Scientist: The target is a DUF4304 domain-containing protein.

Target sequence: MSFSYKEFPKDVFDSFSPLIEKHNLSKTFKGDYFVQLTGKKVVLQFEFDRGDLFCEIKKIGDDFKFALWQVYEFLFPISQKKNDSKDYPKAELKFYCELLNNEMESIMLGDFSWYNELKKEIEYESSLIAVIYGPEMDYEHPISQKFWKGDKSWKSDMEDFIKQKGIKLK

Starting minibinder: MSSEDLLEEFFEMTADYFSDGNEDFLKKFYKAFRKVFGEILDSDGDEEELEAIFRPMRKRFYYFVKYYFYFNFGDFRLRFR

The two are predicted to dock like this:
């Protein structure tokens, strides 16, 4: 896979033009592979690094950045649209624009009712994942494999494991 | 680029994020990830098929590491690109 993507800023602007116009977002370049869209309530950040697209959101006035996929999974844990892996990364840009224009538009308008709970959840998840690399579990454990493969049952399984083993989380 | 090269590239990309004081944790995490990825490396899938499998796993690793250091070692904004 090529790591060169000269059209990256253009593809971000083209994909996100509906949101840029609707929410009057300011366009910011920090390099050939980093684009920032700044609105009244949110900042959207897009980076292309070594073949991977990173799409992130933060609240104006705050430094903590969420991955857009984390926010989407948190708000819609049961019924999720599938992202098409073909035409990567352009298809993923369009996917997130559609979400922010529809199901997640309230965030663009300043609805951060999810913010503190998701941040706490991410912190908690980080403490659970650290158990995989501690003395009580190895990476071949079925729970570890569920996590890496994106099987959402990993968390409840991990909680049962921690309880059974008497592990103290940090 | 071979699957091993992709794995090394990802480790190097995240090592800048982890510099100083956490190298042992990073080695454990990378070794664990390599073993899970090893089953994928032994398949005869082409690079595109492997990349479609590997990319989500790479992102999960990246964000776990980013957040783990954020919550345990304070603000690492200068280390995120």

The structures and the changes in binding are all computed predictions, not measurements.

What does E12M+K66I do to the binder?

Colleague: The pair is predicted to be neutral, so the starting sequence remains the working design. Position 12, in helix 1, makes no lasting target contact with either side chain. In helix 3, isoleucine gives up K66's salt bridge to the target's E56, while the binder's loop residue R79 gains one to E47. The first bridge may be dispensable, or the second may compensate.

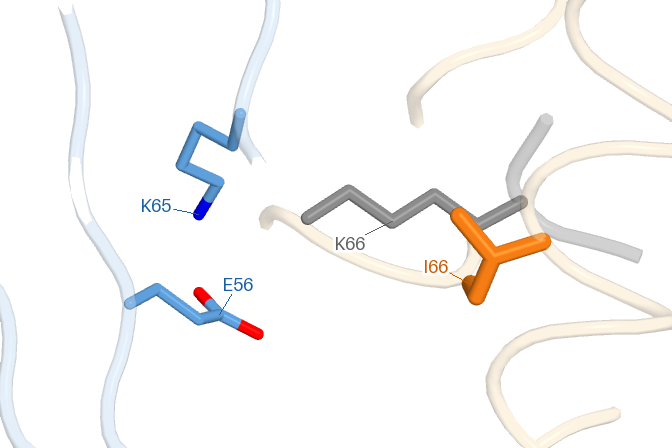
K66I beside the target's E56 and K65, with the old side chain gray, the new one orange and target residues blue. In every panel, a dashed line is a polar contact in that particular model; only those that persist from model to model count as bonds in the text.

Scientist: What about E12W+R55E?

Colleague: That ranks worse and is dropped. R55, in helix 3, lies against the target's Y88, and the variant has no reliably predicted binding arrangement. A glutamate near the target's acidic D52 and E92 could be repelled, but the bulky tryptophan at 12 may also contribute.

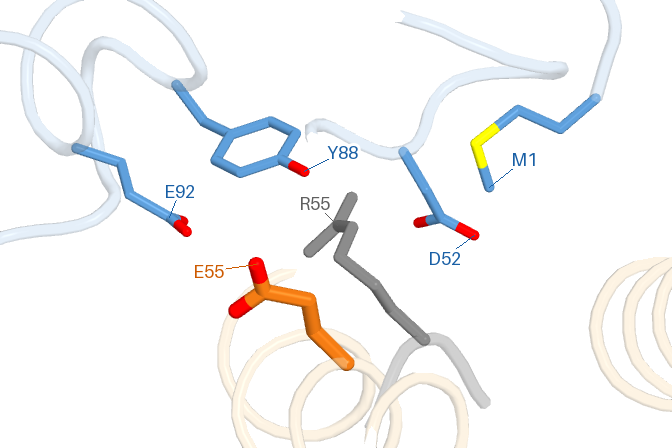
R55E with the target's M1, D52, Y88 and E92.

Scientist: And F29M+R60K?

Colleague: Predicted affinity increases, and this becomes the working design. In helix 2, methionine keeps F29's contacts with the target's Y133 and W148 and also reaches I129. In helix 3, R60 only grazes the target, whereas lysine lies against F147 and W148 and hydrogen-bonds to the F147 backbone. The binder's F25 also gains I129, and its F64 gains F147. Both flexible side chains seem to suit this aromatic patch, though their effects can't be separated.

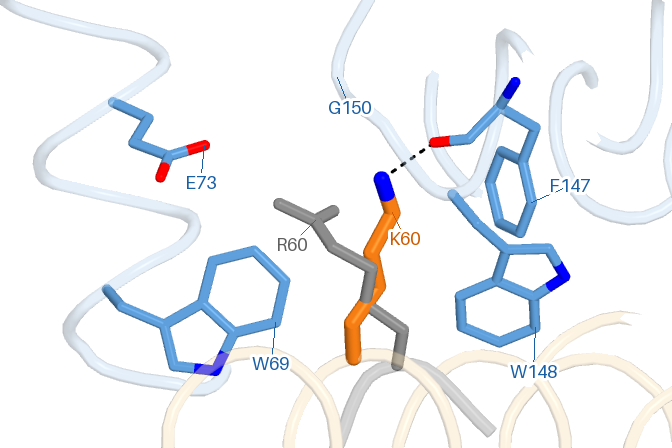
R60K with the target's W69, E73, F147, W148 and G150.

Scientist: How does Y62R fare on its own?

Colleague: It is predicted to be tolerated, with no gain, and isn't kept. Arginine preserves this helix 3 position's contact with the target's F54 and adds salt bridges to E47 and D49. The cost of shielding charges from water may offset those pairings.

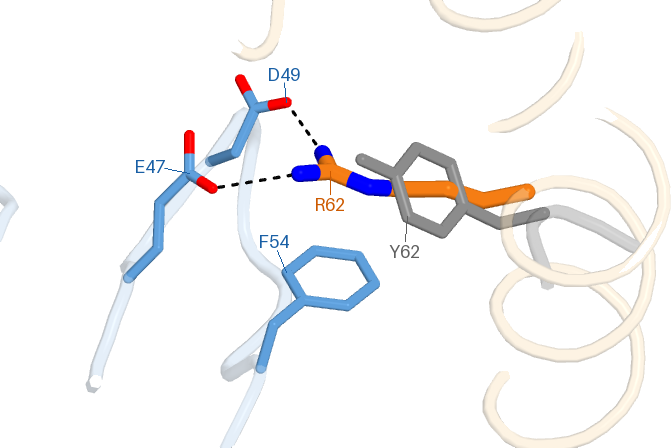
Y62R with the target's E47, D49 and F54.

Scientist: What happens with L6Q+K31E+Y67Q?

Colleague: Predicted affinity holds level, so the working design stands. Position 6, in helix 1, has no stable target contact either way, and position 31, in helix 2, touches the target's Y139 with either charge. In helix 3, Q67 still contacts the target's F64 and I122 and hydrogen-bonds to Q70 and the K65 backbone. Its amide apparently covers much of the tyrosine's role.

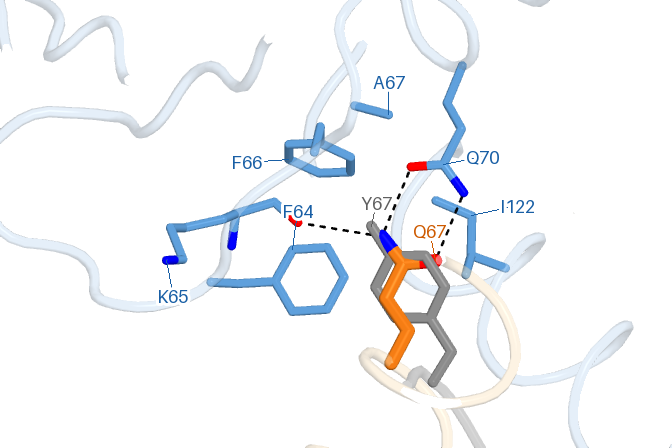
Y67Q with the target's F64, K65, F66, A67, Q70 and I122.

Scientist: And K35L, in helix 2?

Colleague: It is predicted to be neutral and is left out. The lysine's salt bridge with the target's E140 gives way to leucine packing against E140 and Q145, apparently an even trade.

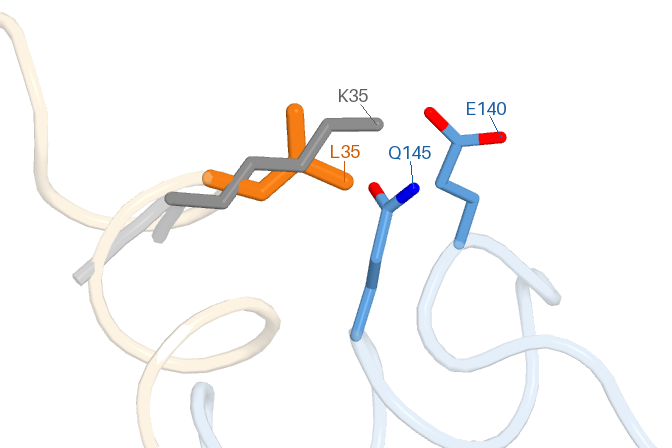
K35L with the target's E140 and Q145.

Scientist: What does E9S+Y63N do?

Colleague: It ranks about the same and isn't adopted. In helix 1, serine loses E9's faint contacts with the target's M1, F3 and R50. In helix 3, Y63 touches the target's F54, E56, A67 and W69 and hydrogen-bonds to E56, while asparagine retains only W69. The contacts don't explain why that loss costs so little.

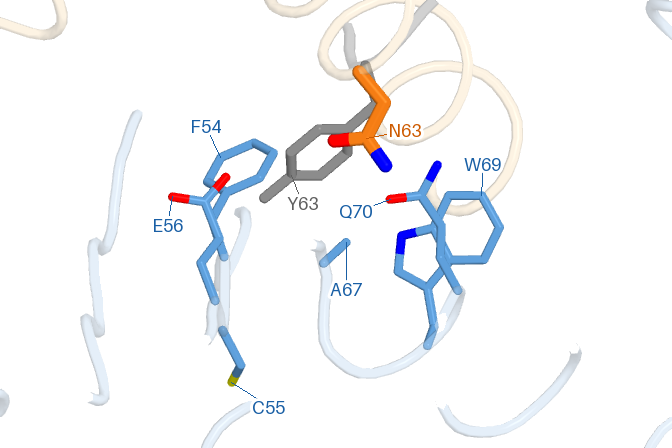
Y63N with the target's F54, C55, E56, A67, W69 and Q70.

Scientist: How about R58D+K60Y+Y62F, all in helix 3?

Colleague: The combination is predicted to be severely damaging and is discarded. No dependable model of the complex emerges. Aspartate puts a negative charge where R58 pairs with the target's D52, and tyrosine replaces the lysine that hydrogen-bonds to the F147 backbone. Either is a plausible cause. Y62F removes only a hydroxyl from the ring against the target's F54, but isn't tested alone.

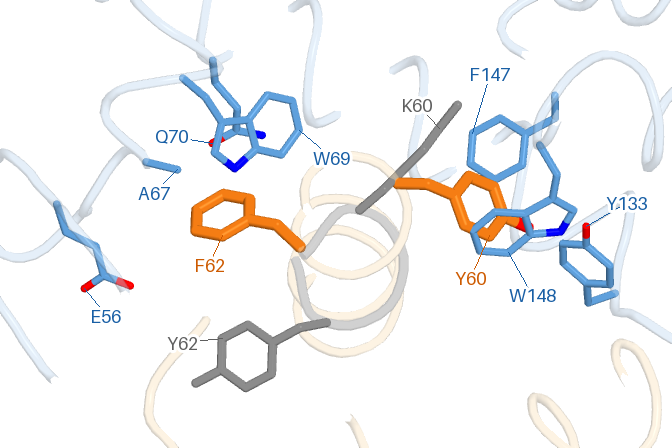
Y62F and K60Y laid onto the earlier design's pose, with the target's E56, A67, W69, Q70, Y133, F147 and W148.

Scientist: What comes of F33V+Y67Q+F71L?

Colleague: Predicted affinity is essentially unchanged, and none is carried forward here. V33, in helix 2, touches the target's W148 as phenylalanine does. Q67 again hydrogen-bonds to the target's K65 and Q70. In helix 3, L71 keeps the target's F64 and E123 but loses K119 and I122, and Q67 loses I122 too. Gains and losses could be cancelling.

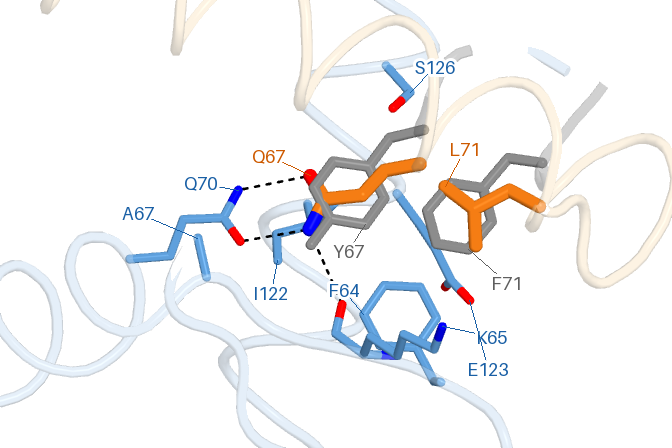
Y67Q and F71L with the target's F64, K65, A67, Q70, I122, E123 and S126.

Scientist: And Y68H+F71W, in helix 3?

Colleague: Predicted affinity decreases, so the working design stays. Histidine loses Y68's contact with the target's A130, and W71 holds the target's F64, I122 and E123 but not K119. Both lost contacts also disappear in neutral trials, so they explain little. The larger ring may fit less well, or histidine may be a poor replacement.

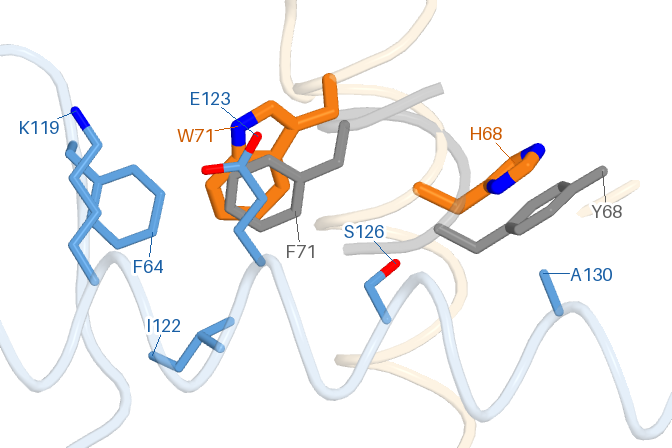
F71W and Y68H with the target's F64, K119, I122, E123, S126 and A130.

Scientist: What about L6Q+F10I+R79S?

Colleague: This is predicted to be beneficial and becomes the working design. Positions 6 and 10, in helix 1, make no persistent target contact before or after. The loop serine at 79 only brushes the target's E47 and D49, and the binder's M1 now meets the target's F3. So little new contact doesn't account for the gain. Helix 1 may settle differently, but no single substitution can be credited.

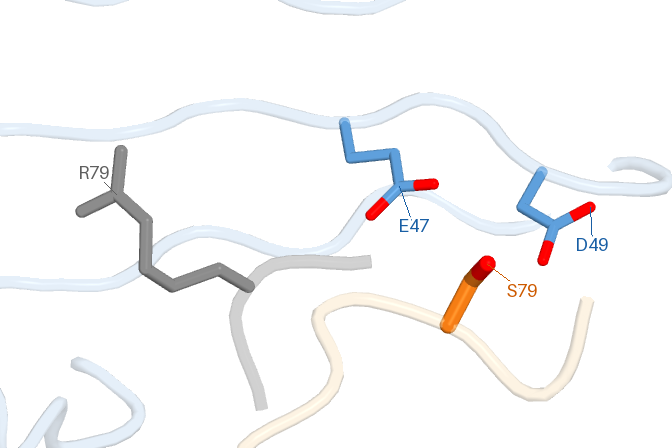
R79S with the target's E47 and D49, the old binder laid onto the new pose.

Scientist: How does F33V do alone?

Colleague: It is predicted to be advantageous and joins the working design. Valine still touches the target's W148, and the new contacts lie elsewhere. The binder's Q6 meets the target's F3 and hydrogen-bonds to the R50 backbone, and the binder's Y70 hydrogen-bonds to D63. A smaller side chain may let the helices seat better. Its earlier neutral showing comes with other substitutions and a different background, either of which could mask a benefit.

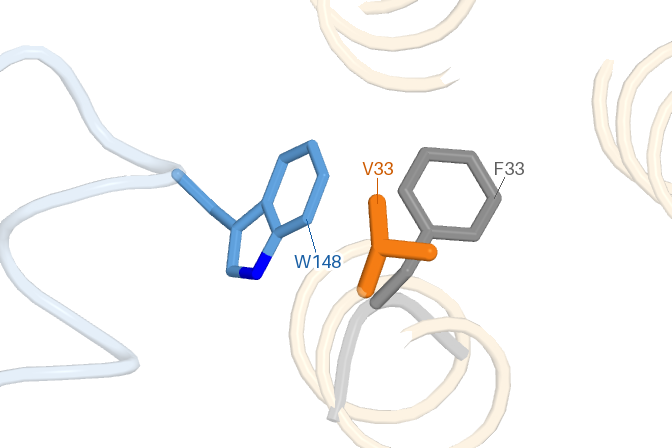
F33V with the target's W148.

Scientist: And Y67Q+Y70W+N72F, in helix 3?

Colleague: That ranks worse and is set aside. Q67 keeps its hydrogen bonds to the target's K65 and Q70 but loses one to the A67 backbone. W70 touches the target's D63 and F64 without tyrosine's hydrogen bond, and F72 makes new contacts with S126, S127 and K170. The binder's F76 loses the target's F64. Since Y67Q appears in neutral trials, the added bulk at 70 or 72 seems the likelier cause.

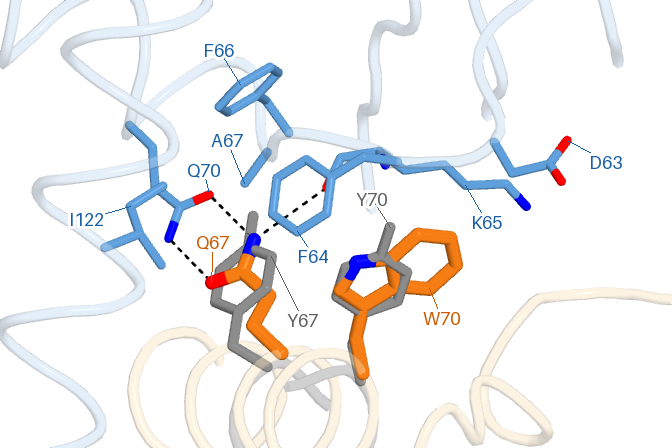
Y67Q and Y70W with the target's D63, F64, K65, F66, A67, Q70 and I122.

Scientist: What does R58K do?

Colleague: It is predicted to be deleterious, so arginine stays. Lysine still forms the salt bridge with the target's D52, but the binder's Q6 loses F3 and R50, and its E9 loses R50. Charge alone seems insufficient. Arginine's longer reach and broad guanidinium group may hold a geometry that keeps helix 1 against the target.

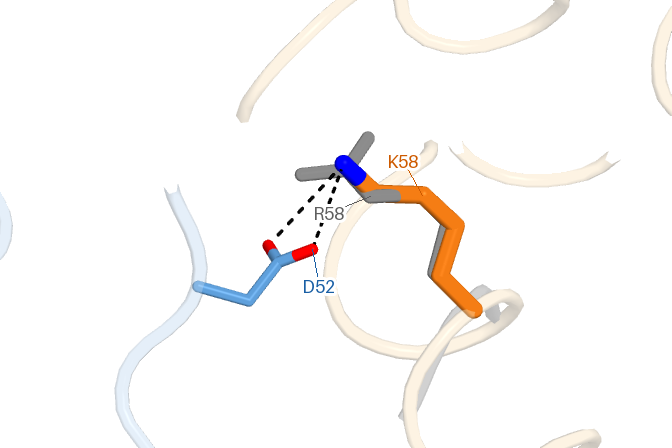
R58K with the target's D52.

Scientist: How about K28Q+K35L+Y62R?

Colleague: Predicted affinity decreases sharply, and the variant is dropped. In helix 2, K28 lies against the target's Y133 and Y139 and hydrogen-bonds to the G134 backbone, whereas glutamine only skims that loop. L35 picks up Y139. R62 pairs with the target's D49 and D52 but comes close to the like-charged R50. The binder's F25 also loses I129 and A130. K35L and Y62R are each neutral on an earlier background, which points toward K28Q without isolating it.

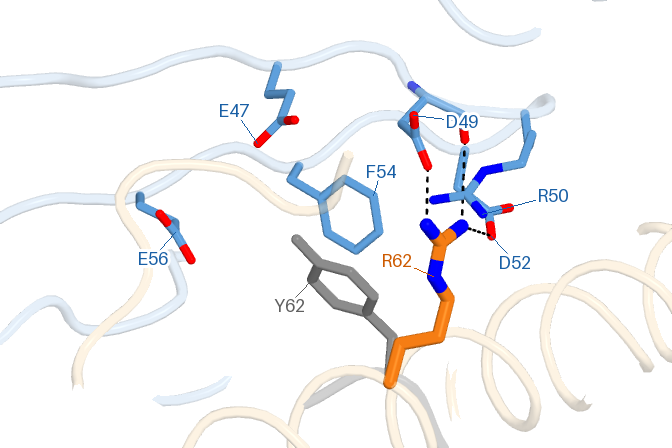
Y62R with the target's E47, D49, R50, D52, F54 and E56.

Scientist: And Y67F?

Colleague: It is predicted to be neutral, leaving the working design as it is. The ring still contacts the target's F64, Q70 and I122, but the position's hydrogen bonds vanish, as does the one from the binder's Y70 to D63. Taken with the glutamine variants, this suggests that either ring packing or hydrogen bonding can serve at 67.

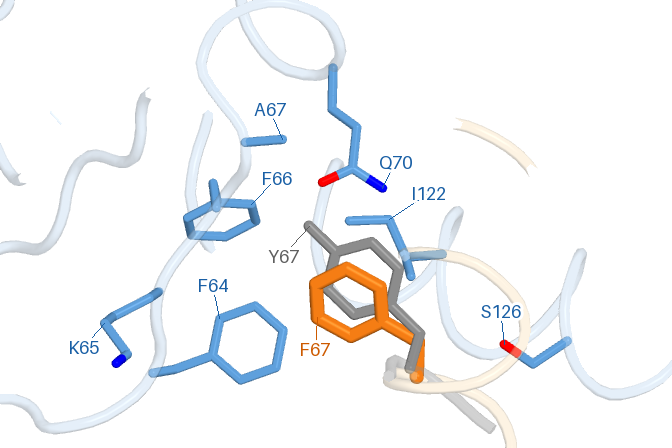
Y67F with the target's F64, K65, F66, A67, Q70, I122 and S126.

Scientist: What happens with Y68F+Y70F?

Colleague: The pair ranks worse and isn't kept. Y68 only grazes the target's S126, while F68 rests on A130. At 70, phenylalanine keeps the target's F64 but cannot hydrogen-bond to D63. That bond also goes with the neutral Y67F, so its loss is at best a partial explanation.

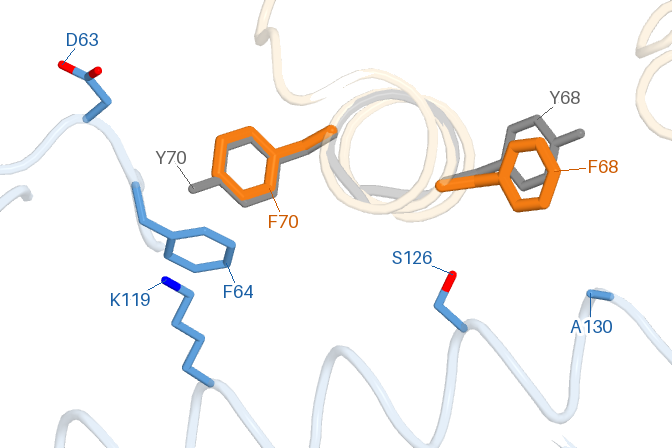
Y70F and Y68F with the target's D63, F64, K119, S126 and A130.

Scientist: And K31E+Y62R+Y68F?

Colleague: This is predicted to be damaging and is also left out. E31 still touches the target's Y139, R62 again bridges to E47 and D49, and F68 makes only glancing contact with S126 and A130. Hydrogen bonds from the binder's Y67 to A67 and its Y70 to D63 are lost. K31E and Y62R both appear in neutral trials, so Y68F is the suspect, though the contacts don't show why.

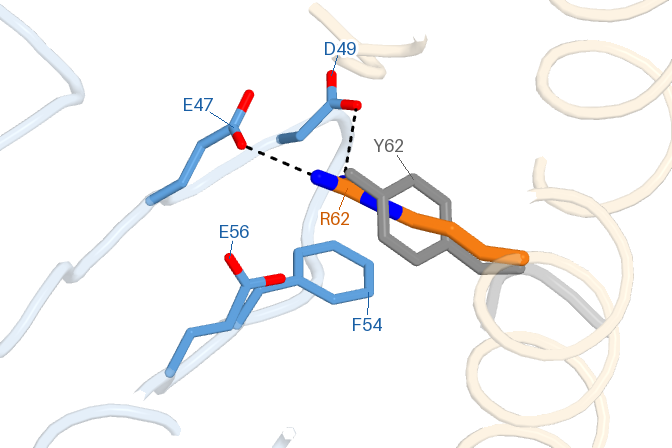
Y62R with the target's E47, D49, F54 and E56.

Scientist: Which design is best overall?

Colleague: The one carrying L6Q+F10I+F29M+F33V+R60K+R79S. It ranks far better than the start, and its interface is predicted with confidence.

Final sequence: MSSEDQLEEIFEMTADYFSDGNEDFLKKMYKAVRKVFGEILDSDGDEEELEAIFRPMRKKFYYFVKYYFYFNFGDFRLSFR

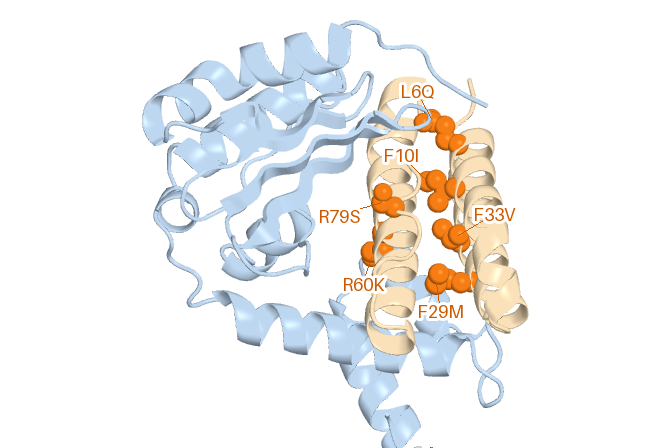
The final complex, with the target pale blue, the binder pale orange and side chains that differ from the start as orange spheres.

Scientist: So what does this target want from a binder?

Colleague: The predictions favor hydrophobic cover for the target's I129, Y133, F147 and W148, supplied by the binder's F25, M29, V33, F61 and F64, with valine preferred to phenylalanine at 33. Lysines at 28 and 60 border that patch and hydrogen-bond to the target's backbone.

At the target's acidic D52 they favor arginine at 58, even over lysine. Nearby, the binder's R55 and K59 meet Y88, and K59 pairs with E92, although it is never varied. The binder's Y67, Y70 and F71 gather around the target's F64, while its Q6 and E9 reach R50. Binder positions 35, 63, 66 and 67 look comparatively forgiving.

The predictions argue against acidic residues at 55 or 58, replacing K28 or K60, and changing the tyrosines at 68 and 70, though all that evidence comes from combined substitutions. Extra salt bridges from position 62 bring no predicted gain, so how the helices sit together seems to matter more than added contacts.